# Editing a minibinder against a phosphate transporter protein

The starting design is a helical minibinder of 65 residues that lays its third helix against the phosphate ABC transporter substrate-binding protein from Thalassotalea. Every structure and every effect on binding described here comes from computation, not experiment.

Target sequence: MRNVKGLLILVLWLFAPLSWGQEDMVVVMSKGTPIQTLSKSEVIDIFMGKYTAFPNGELAIAVELSGEPEIRQLFYKKLINRSLASVNAYWARLKFSGRKRSVVDQDSVGEVIAYLEKNPLAIGYIPISSLNDSLKVVYRLNE

Starting binder: SELQEILERAEAGDMSEEEVQAAFARAEEIYQESKGLSTEEHILFYNAMISLHEYEGELEARAAQ

Here is the predicted structure of the unmutated complex.
């Protein structure tokens, strides 16, 4: 008699990790920032707009998680419901038309955090599990 | 809304090159006139812009063939 129970347990393990891959995203700045919270519209304008100023008039330094495409894709999917490919094409066409996006590219979550710690007007996105006590959450994407 | 119509036309691909440029100009005008776009309207603006840019790229590719 074949061990059907063992096969079912294996199949459940294969599918369970996929369900746990989704994680809340947070938009963060250094705790030293004068910014308290941002609306979704303000976050969208900073990461998608031609004009990236905080409500207090200071210019934002948007930090792009270029080296983590899966996290970046989740961010833009939650932010404006668009694929990473669509967002990349959008920026490529704007850059070609002479409009520049002022962003800082970082290869990893750790590099994003290090940059934010040094730059109080820098703003980035990370999974909530990567949050530490040097950072302030200015917007939570699943709200 | 007008942004929704622009988005839908861009996704359907039922615009001439002239209509695409007019839609870009109109979407930018709506954004600049706004003093209080709702969050949903903000998302719609950027989605319309993304779809217009994608369609413009498709028109350019067709013209190159």
């Amino acid at each position: 008699m074949r061990n059907v129970k063992g096969l079912l347990i294996l199949v459940l393990w294969l599918f369970a990790p996929l369900s746990w891959g989704q994680e809340d995203m947070v938009v963060v700045m250094s705790k030293g920032t004068p910014i308290q919270t941002l609306s979704k519209s303000e976050v969208i304008d900073i990461f998608m707009g031609k004009y990236t100023a905080f409500p207090n008039g200071e210019l934002a330094i948007a930090v792009e998680l270029s080296g983590e495409p899966e996290i970046r894709q989740l961010f833009y999917k939650k932010l404006i419901n668009r694929s990473l490919a669509s967002v990349n094409a959008y920026w490529a066409r704007l850059k070609f038309s002479g409009r520049k996006r002022s962003v800082v590219d970082q290869d990893s979550v750790g590099e994003v955090i290090a940059y934010l710690e040094k730059n109080p007007l820098a703003i980035g996105y990370i999974p909530i599990s990567s949050l530490n006590d040097s950072l302030k959450v200015v917007y939570r994407l699943n709200e | 809304s007008e942004l929704q119509e622009i988005l839908e036309r861009a996704e359907a691909g039922d615009m001439s090159e002239e209509e695409v440029q007019a839609a870009f100009a109109r979407a930018e005008e709506i954004y600049q006139e706004s003093k209080g776009l709702s969050t949903e309207e903000h998302i719609l603006f950027y989605n319309a812009m993304i779809s217009l840019h994608e369609y413009e790229g498709e028109l350019e590719a067709r013209a190159a063939q």

Near the beginning of helix 3, the binder's T39 and H42 meet target K40, S41 and D45. In the middle, binder I43, Y46 and I50 cover a largely nonpolar surface that includes target I44, M48, I80 and Y90, while binder N47, S51 and E54 gather around target R82. At the far end, binder H53, E56 and E60 surround target R93. Helix 2 joins in through E28 and Y31.

Each candidate is made from the best design so far, called the baseline, and compared with it. Edits always refer to binder residues.

## Helix 2 and the face of helix 3

The first candidate is E28→L, which replaces a helix 2 glutamate that forms a salt bridge with target K50. The variant is predicted to bind the target worse and is dropped. Leucine finds no lasting contact, so the edit probably gives up a charge pair for nothing in return.

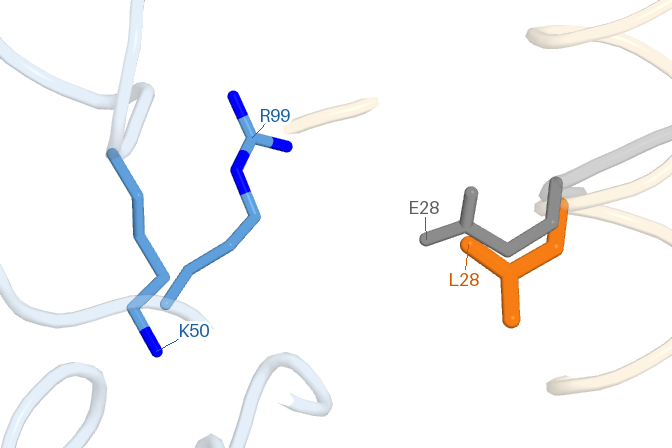
E28→L with target K50 and R99; in close-ups the old side chain is gray, the new one orange and the target's residues blue. The close-ups each come from a single predicted structure, whose polar contacts are dashed; only those that persist from model to model count as bonds in the text.

H42→Y + H53→M changes two histidines. H42 rests against target S41 and D45 and hydrogen-bonds to the latter, while H53 lies against target Y90 and R93, with a backbone hydrogen bond to R93. The modelled interface after these edits is plausibly less stable, and neither is kept. No reliable binding pose emerges, so the contacts cannot say which edit is responsible.

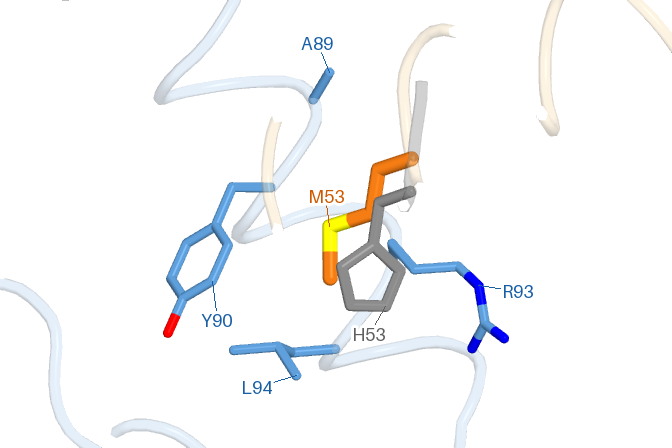
H53→M with target A89, Y90, R93 and L94.

T39→F puts an aromatic ring where a small threonine leans on target K40. It is predicted to be strongly unfavorable for binding and is discarded. The binder can no longer be placed with confidence. One possible reason is that this end of the helix has too little room for a bulky, rigid ring.

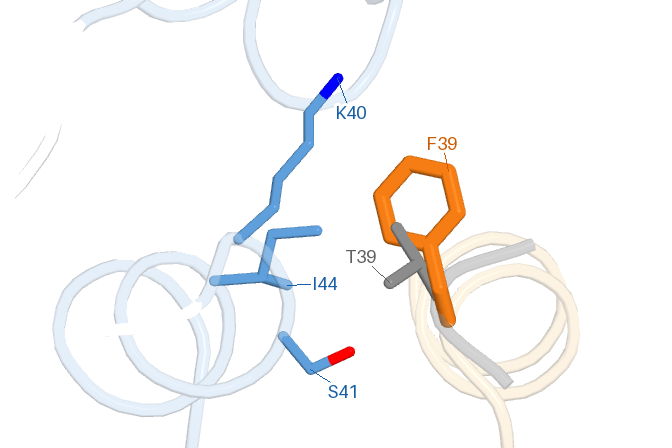
T39→F with target K40, S41 and I44.

T39→E swaps the same threonine, beside target K40, for a flexible acid. Judged against the baseline, the variant's predicted hold is neither firmer nor looser, so threonine stays. Glutamate keeps the packing and adds a salt bridge to target K40. Exposed charge pairs often earn little because water already serves both partners well, which may be the case here.

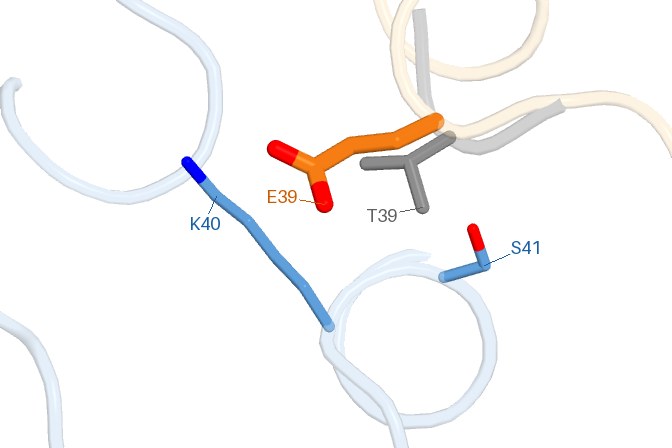
T39→E with target K40 and S41.

## Around target Y90 and R93

I50→Y + H53→Y introduces tyrosines on neighboring helical turns. I50 sits among target R82, S86 and Y90, and H53 lies against target Y90 and R93. With both edits in place, the binder is predicted to underperform the baseline by a wide margin, and the pair is dropped. Its pose is uncertain. Two large rings may crowd target Y90, though neither edit can be blamed individually.

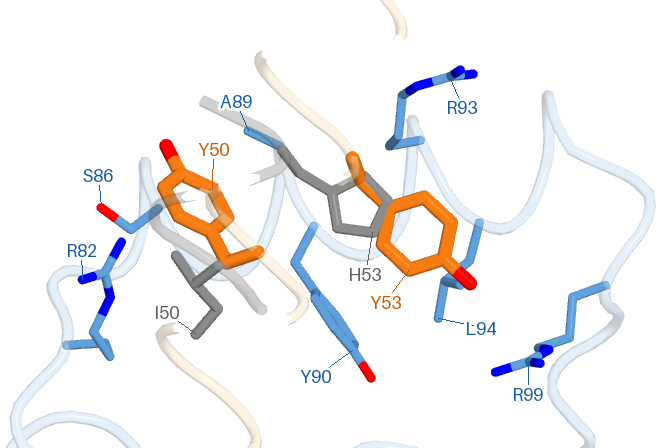
I50→Y + H53→Y with target R82, S86, A89, Y90, R93, L94 and R99.

H53→E places a negative charge where histidine meets target Y90 and R93. Set against the baseline, the variant is computed to be an equivalent binder and is not adopted. Glutamate touches both residues and trades the backbone hydrogen bond for a salt bridge to target R93. Binder F45 and M49 also settle against target K50 and Y90, respectively. The gains and losses seem to cancel.

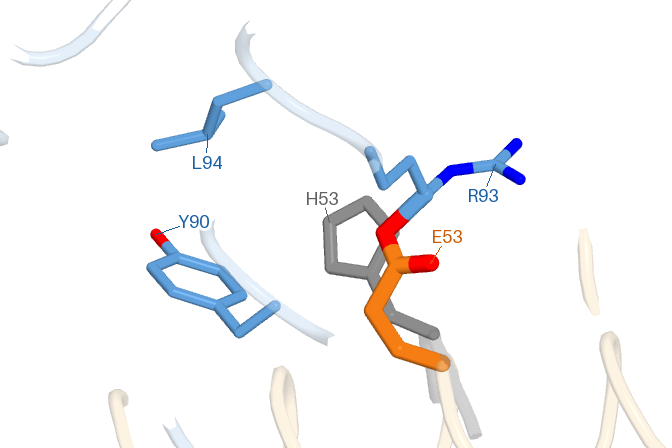
H53→E with target Y90, R93 and L94.

E60→Y replaces a glutamate that forms a salt bridge with target R93. This variant is expected to bind worse, so E60 stays. Tyrosine only grazes the arginine, and binder H53 loses its backbone hydrogen bond to it. The glutamate may both attract target R93 and hold it in position for other partners.

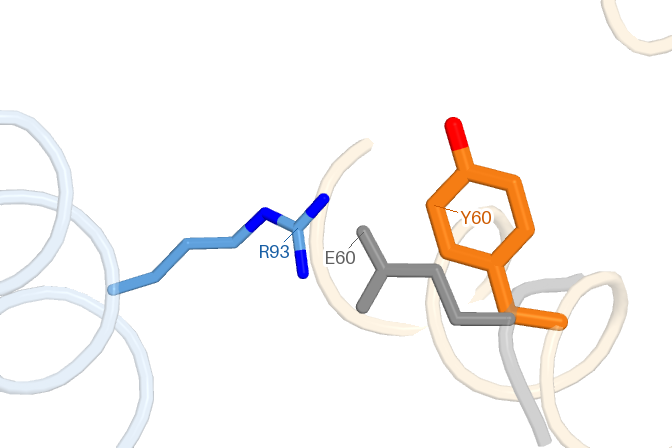
E60→Y with target R93.

M49→I exchanges a methionine that just brushes target Y90 for a branched side chain. The modelled interface is plausibly as stable as before, and the baseline is unchanged. Isoleucine makes fuller contact with target Y90, but the backbone hydrogen bond from binder H53 to target R93 disappears, perhaps offsetting the gain.

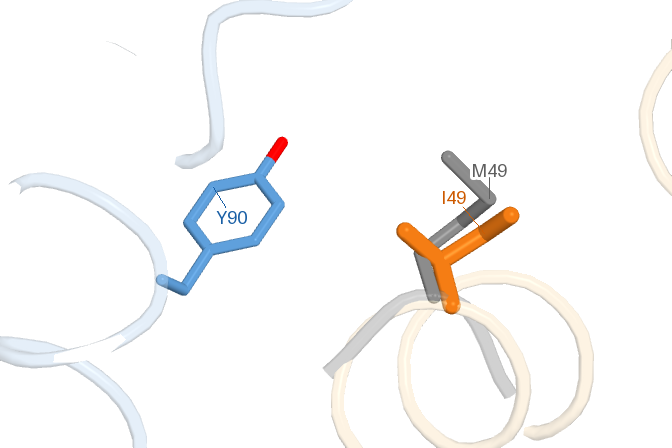
M49→I with target Y90.

## The target helix from K40 to D45

Y31→K alters a helix 2 tyrosine that hydrogen-bonds to target D45. The edit is predicted to be favorable for binding and enters the baseline. Lysine turns the hydrogen bond into a salt bridge. Target D45 is an acid in a site otherwise rich in basic residues, and a positive partner probably suits it better than a neutral hydroxyl.

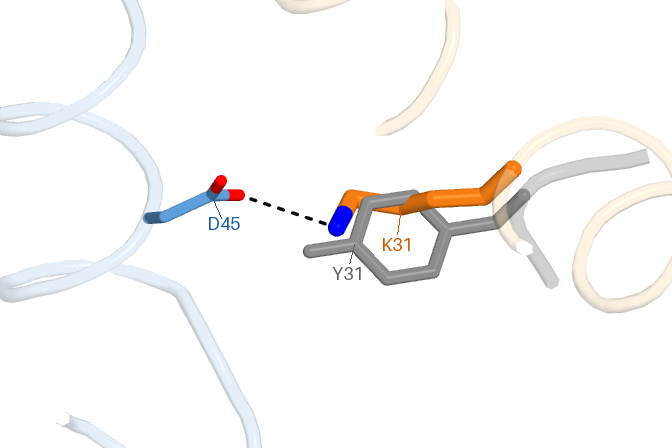
Y31→K with target D45.

K31→Y + E60→Q restores the tyrosine and swaps a glutamate for its amide. In the baseline, K31 pairs with target D45 and E60 with target R93. The variant's predicted hold is looser, so both charged residues remain. Y31 hydrogen-bonds to target D45 and touches target K50, binder Y46 shifts from target G49 to K50, and Q60 has no steady partner. Losing the salt bridges is the likely cost, though the share due to E60→Q is unclear.

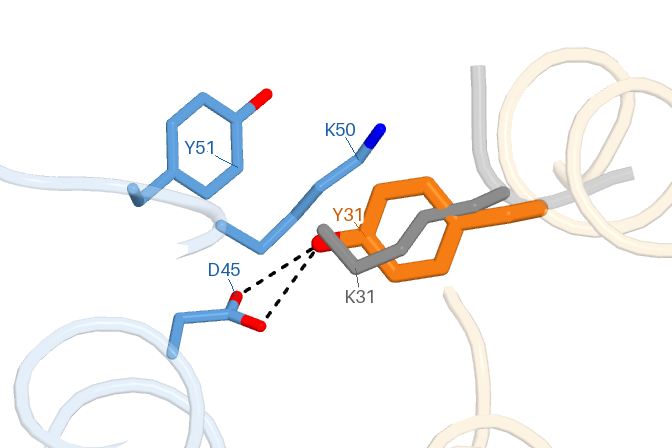
K31→Y with target D45, K50 and Y51.

T39→V replaces a hydroxyl with a methyl group. In the current baseline, T39 rests on target K40 and hydrogen-bonds to target S41. With valine in place, the binder is predicted to match the baseline, which stays as it is. The packing survives without the hydrogen bond, suggesting that the bond contributes little.

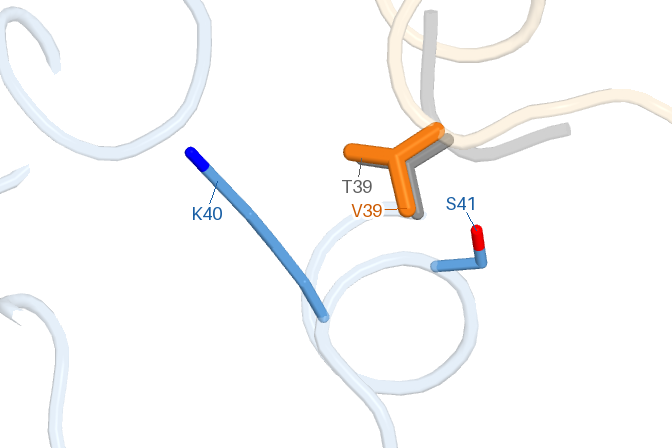
T39→V with target K40 and S41.

E28→D + I43→T shortens two side chains. E28 now only skims target R99, whereas I43 nestles against target I44 and I80. The variant is computed to be a weaker binder than the baseline and is set aside. D28 makes no stable contact, and T43 keeps target I80 but loses I44. Poorer cover of this nonpolar patch is a reasonable explanation, although the two edits are not tested separately.

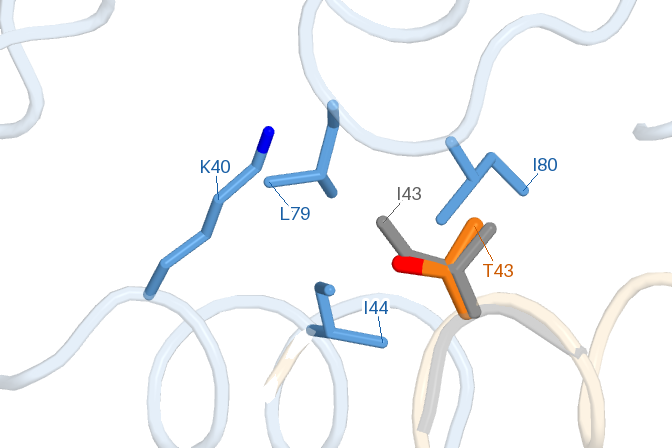
I43→T with target K40, I44, L79 and I80.

## Near target R82

L7→K + G57→K adds lysines at the margins: L7, in helix 1, lightly touches target R82, and G57 lightly touches target R93. The variant is predicted to bind far worse and is dropped. K7 still only grazes target R82, and K57 finds no steady partner. Target R93 loses its salt bridge with binder E60 and its hydrogen bond with the backbone of binder H53, and new contacts from binder F24, T39 and M49 do not compensate. Repulsion between the lysines and the arginines is a plausible cause.

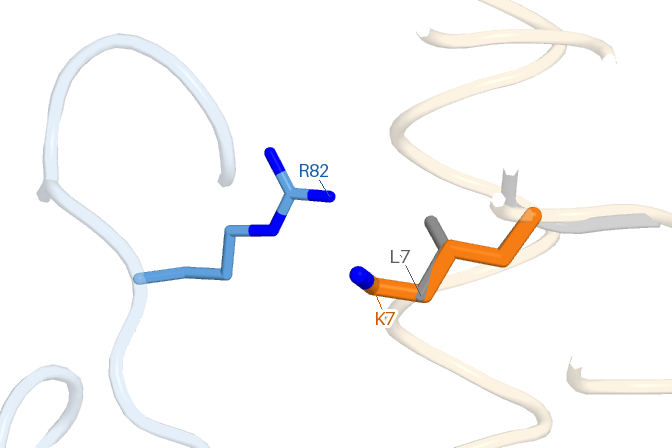
L7→K with target R82.

T39→V + E54→L revisits the threonine beside target K40 and S41, and also replaces a glutamate that forms a salt bridge with target R82 and a hydrogen bond with target S86. The modelled interface is plausibly more stable, and both edits join the baseline.

V39 stays against target K40, while L54 makes only glancing contact with target R82, S86, A89 and R93. Since T39→V alone is neutral, the gain probably comes from E54→L, though such light contacts do not explain it well. Leucine favors helices and may spare the cost of partly burying a charge.

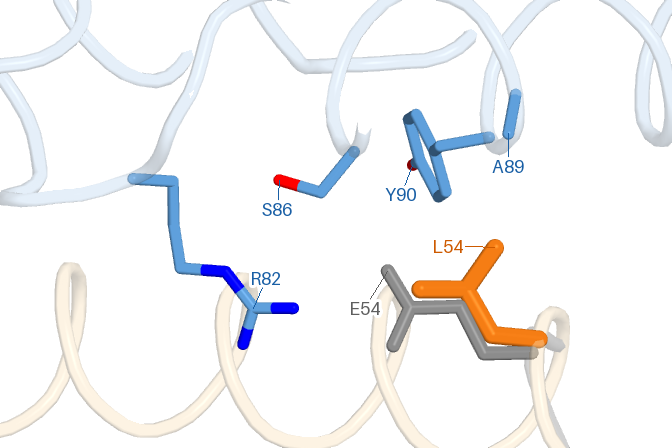
E54→L with target R82, S86, A89 and Y90.

## Both ends of helix 3

H53→M now comes on its own. The histidine lies against target Y90, R93 and L94, with a backbone hydrogen bond to R93. The edit is predicted to be unfavorable for binding, so H53 stays. Methionine retains all of these contacts, which leaves the result unexplained. A flat, polar ring may simply fit here better than a flexible nonpolar chain.

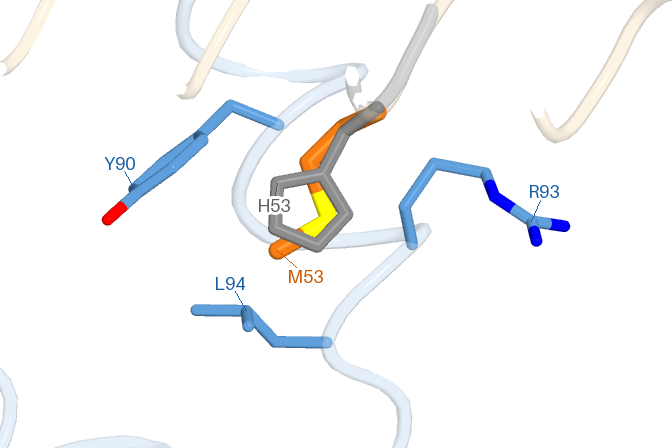
H53→M with target Y90, R93 and L94.

H42→N puts a small amide in place of the histidine that touches target S41 and hydrogen-bonds to target D45. Judged against the baseline, the variant's predicted hold is firmer, and the edit is carried forward. Asparagine keeps the bond to target D45 and adds hydrogen bonds to the side chain and backbone of target S41. This closer polar fit appears to outweigh the loss of a backbone hydrogen bond from binder N47 to target R82.

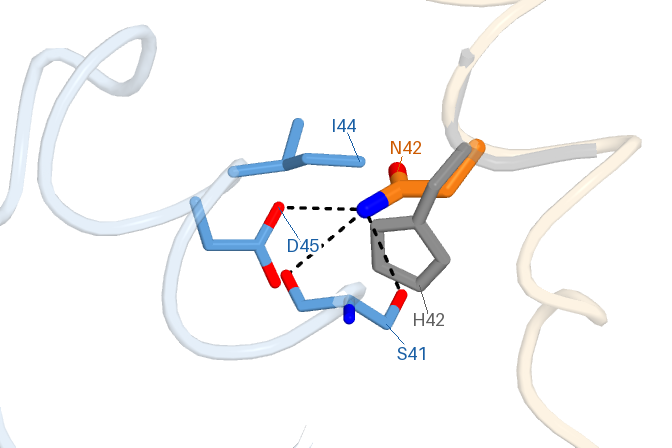
H42→N with target S41, I44 and D45.

E56→M replaces another glutamate that pairs with target R93. Set against the baseline, the variant is computed to be an equivalent binder, and E56 is retained. Methionine lies against the arginine, so packing may stand in for the salt bridge.

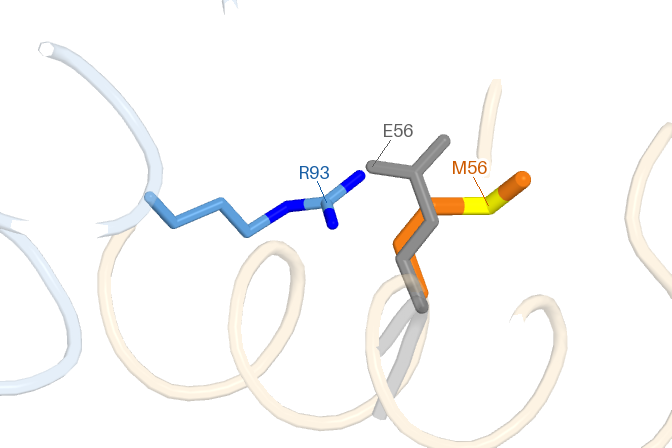
E56→M with target R93.

## What this target wants from a binder

The best design carries Y31→K + T39→V + H42→N + E54→L. It is predicted to bind far better than the starting design, and its interface is modelled with confidence.

Final binder: SELQEILERAEAGDMSEEEVQAAFARAEEIKQESKGLSVEENILFYNAMISLHLYEGELEARAAQ

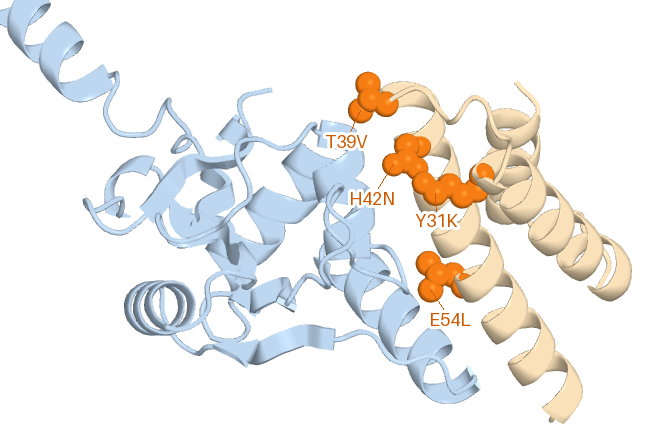
The whole final complex, with the target pale blue, the binder pale orange and the side chains that differ from the start as orange spheres.

The predictions favor a helix with a nonpolar center and well-matched polar groups around it. Binder I43, Y46 and I50 cover target I44, M48, I80 and Y90, and in the final model binder L54 rests on target A89. Target R82 takes hydrogen bonds from binder N47 and S51 and a salt bridge from binder E11, so position 54 does not appear to need an acid.

At one end, the predictions favor lysine at binder position 31 to pair with target D45, and a compact amide at 42 to link target S41 and D45. Binder position 39 accepts threonine, valine or glutamate. At the other end, target R93 is best served by keeping glutamate at binder position 60, with histidine or glutamate at 53 and glutamate or methionine at 56.

The single edits that the predictions advise against are leucine at binder position 28, phenylalanine at 39, methionine at 53 and tyrosine at 60. On the evidence of paired edits, they also disfavor tyrosines at 50 and 53, shorter side chains at 28 and 43, and lysines beside target R82 and R93.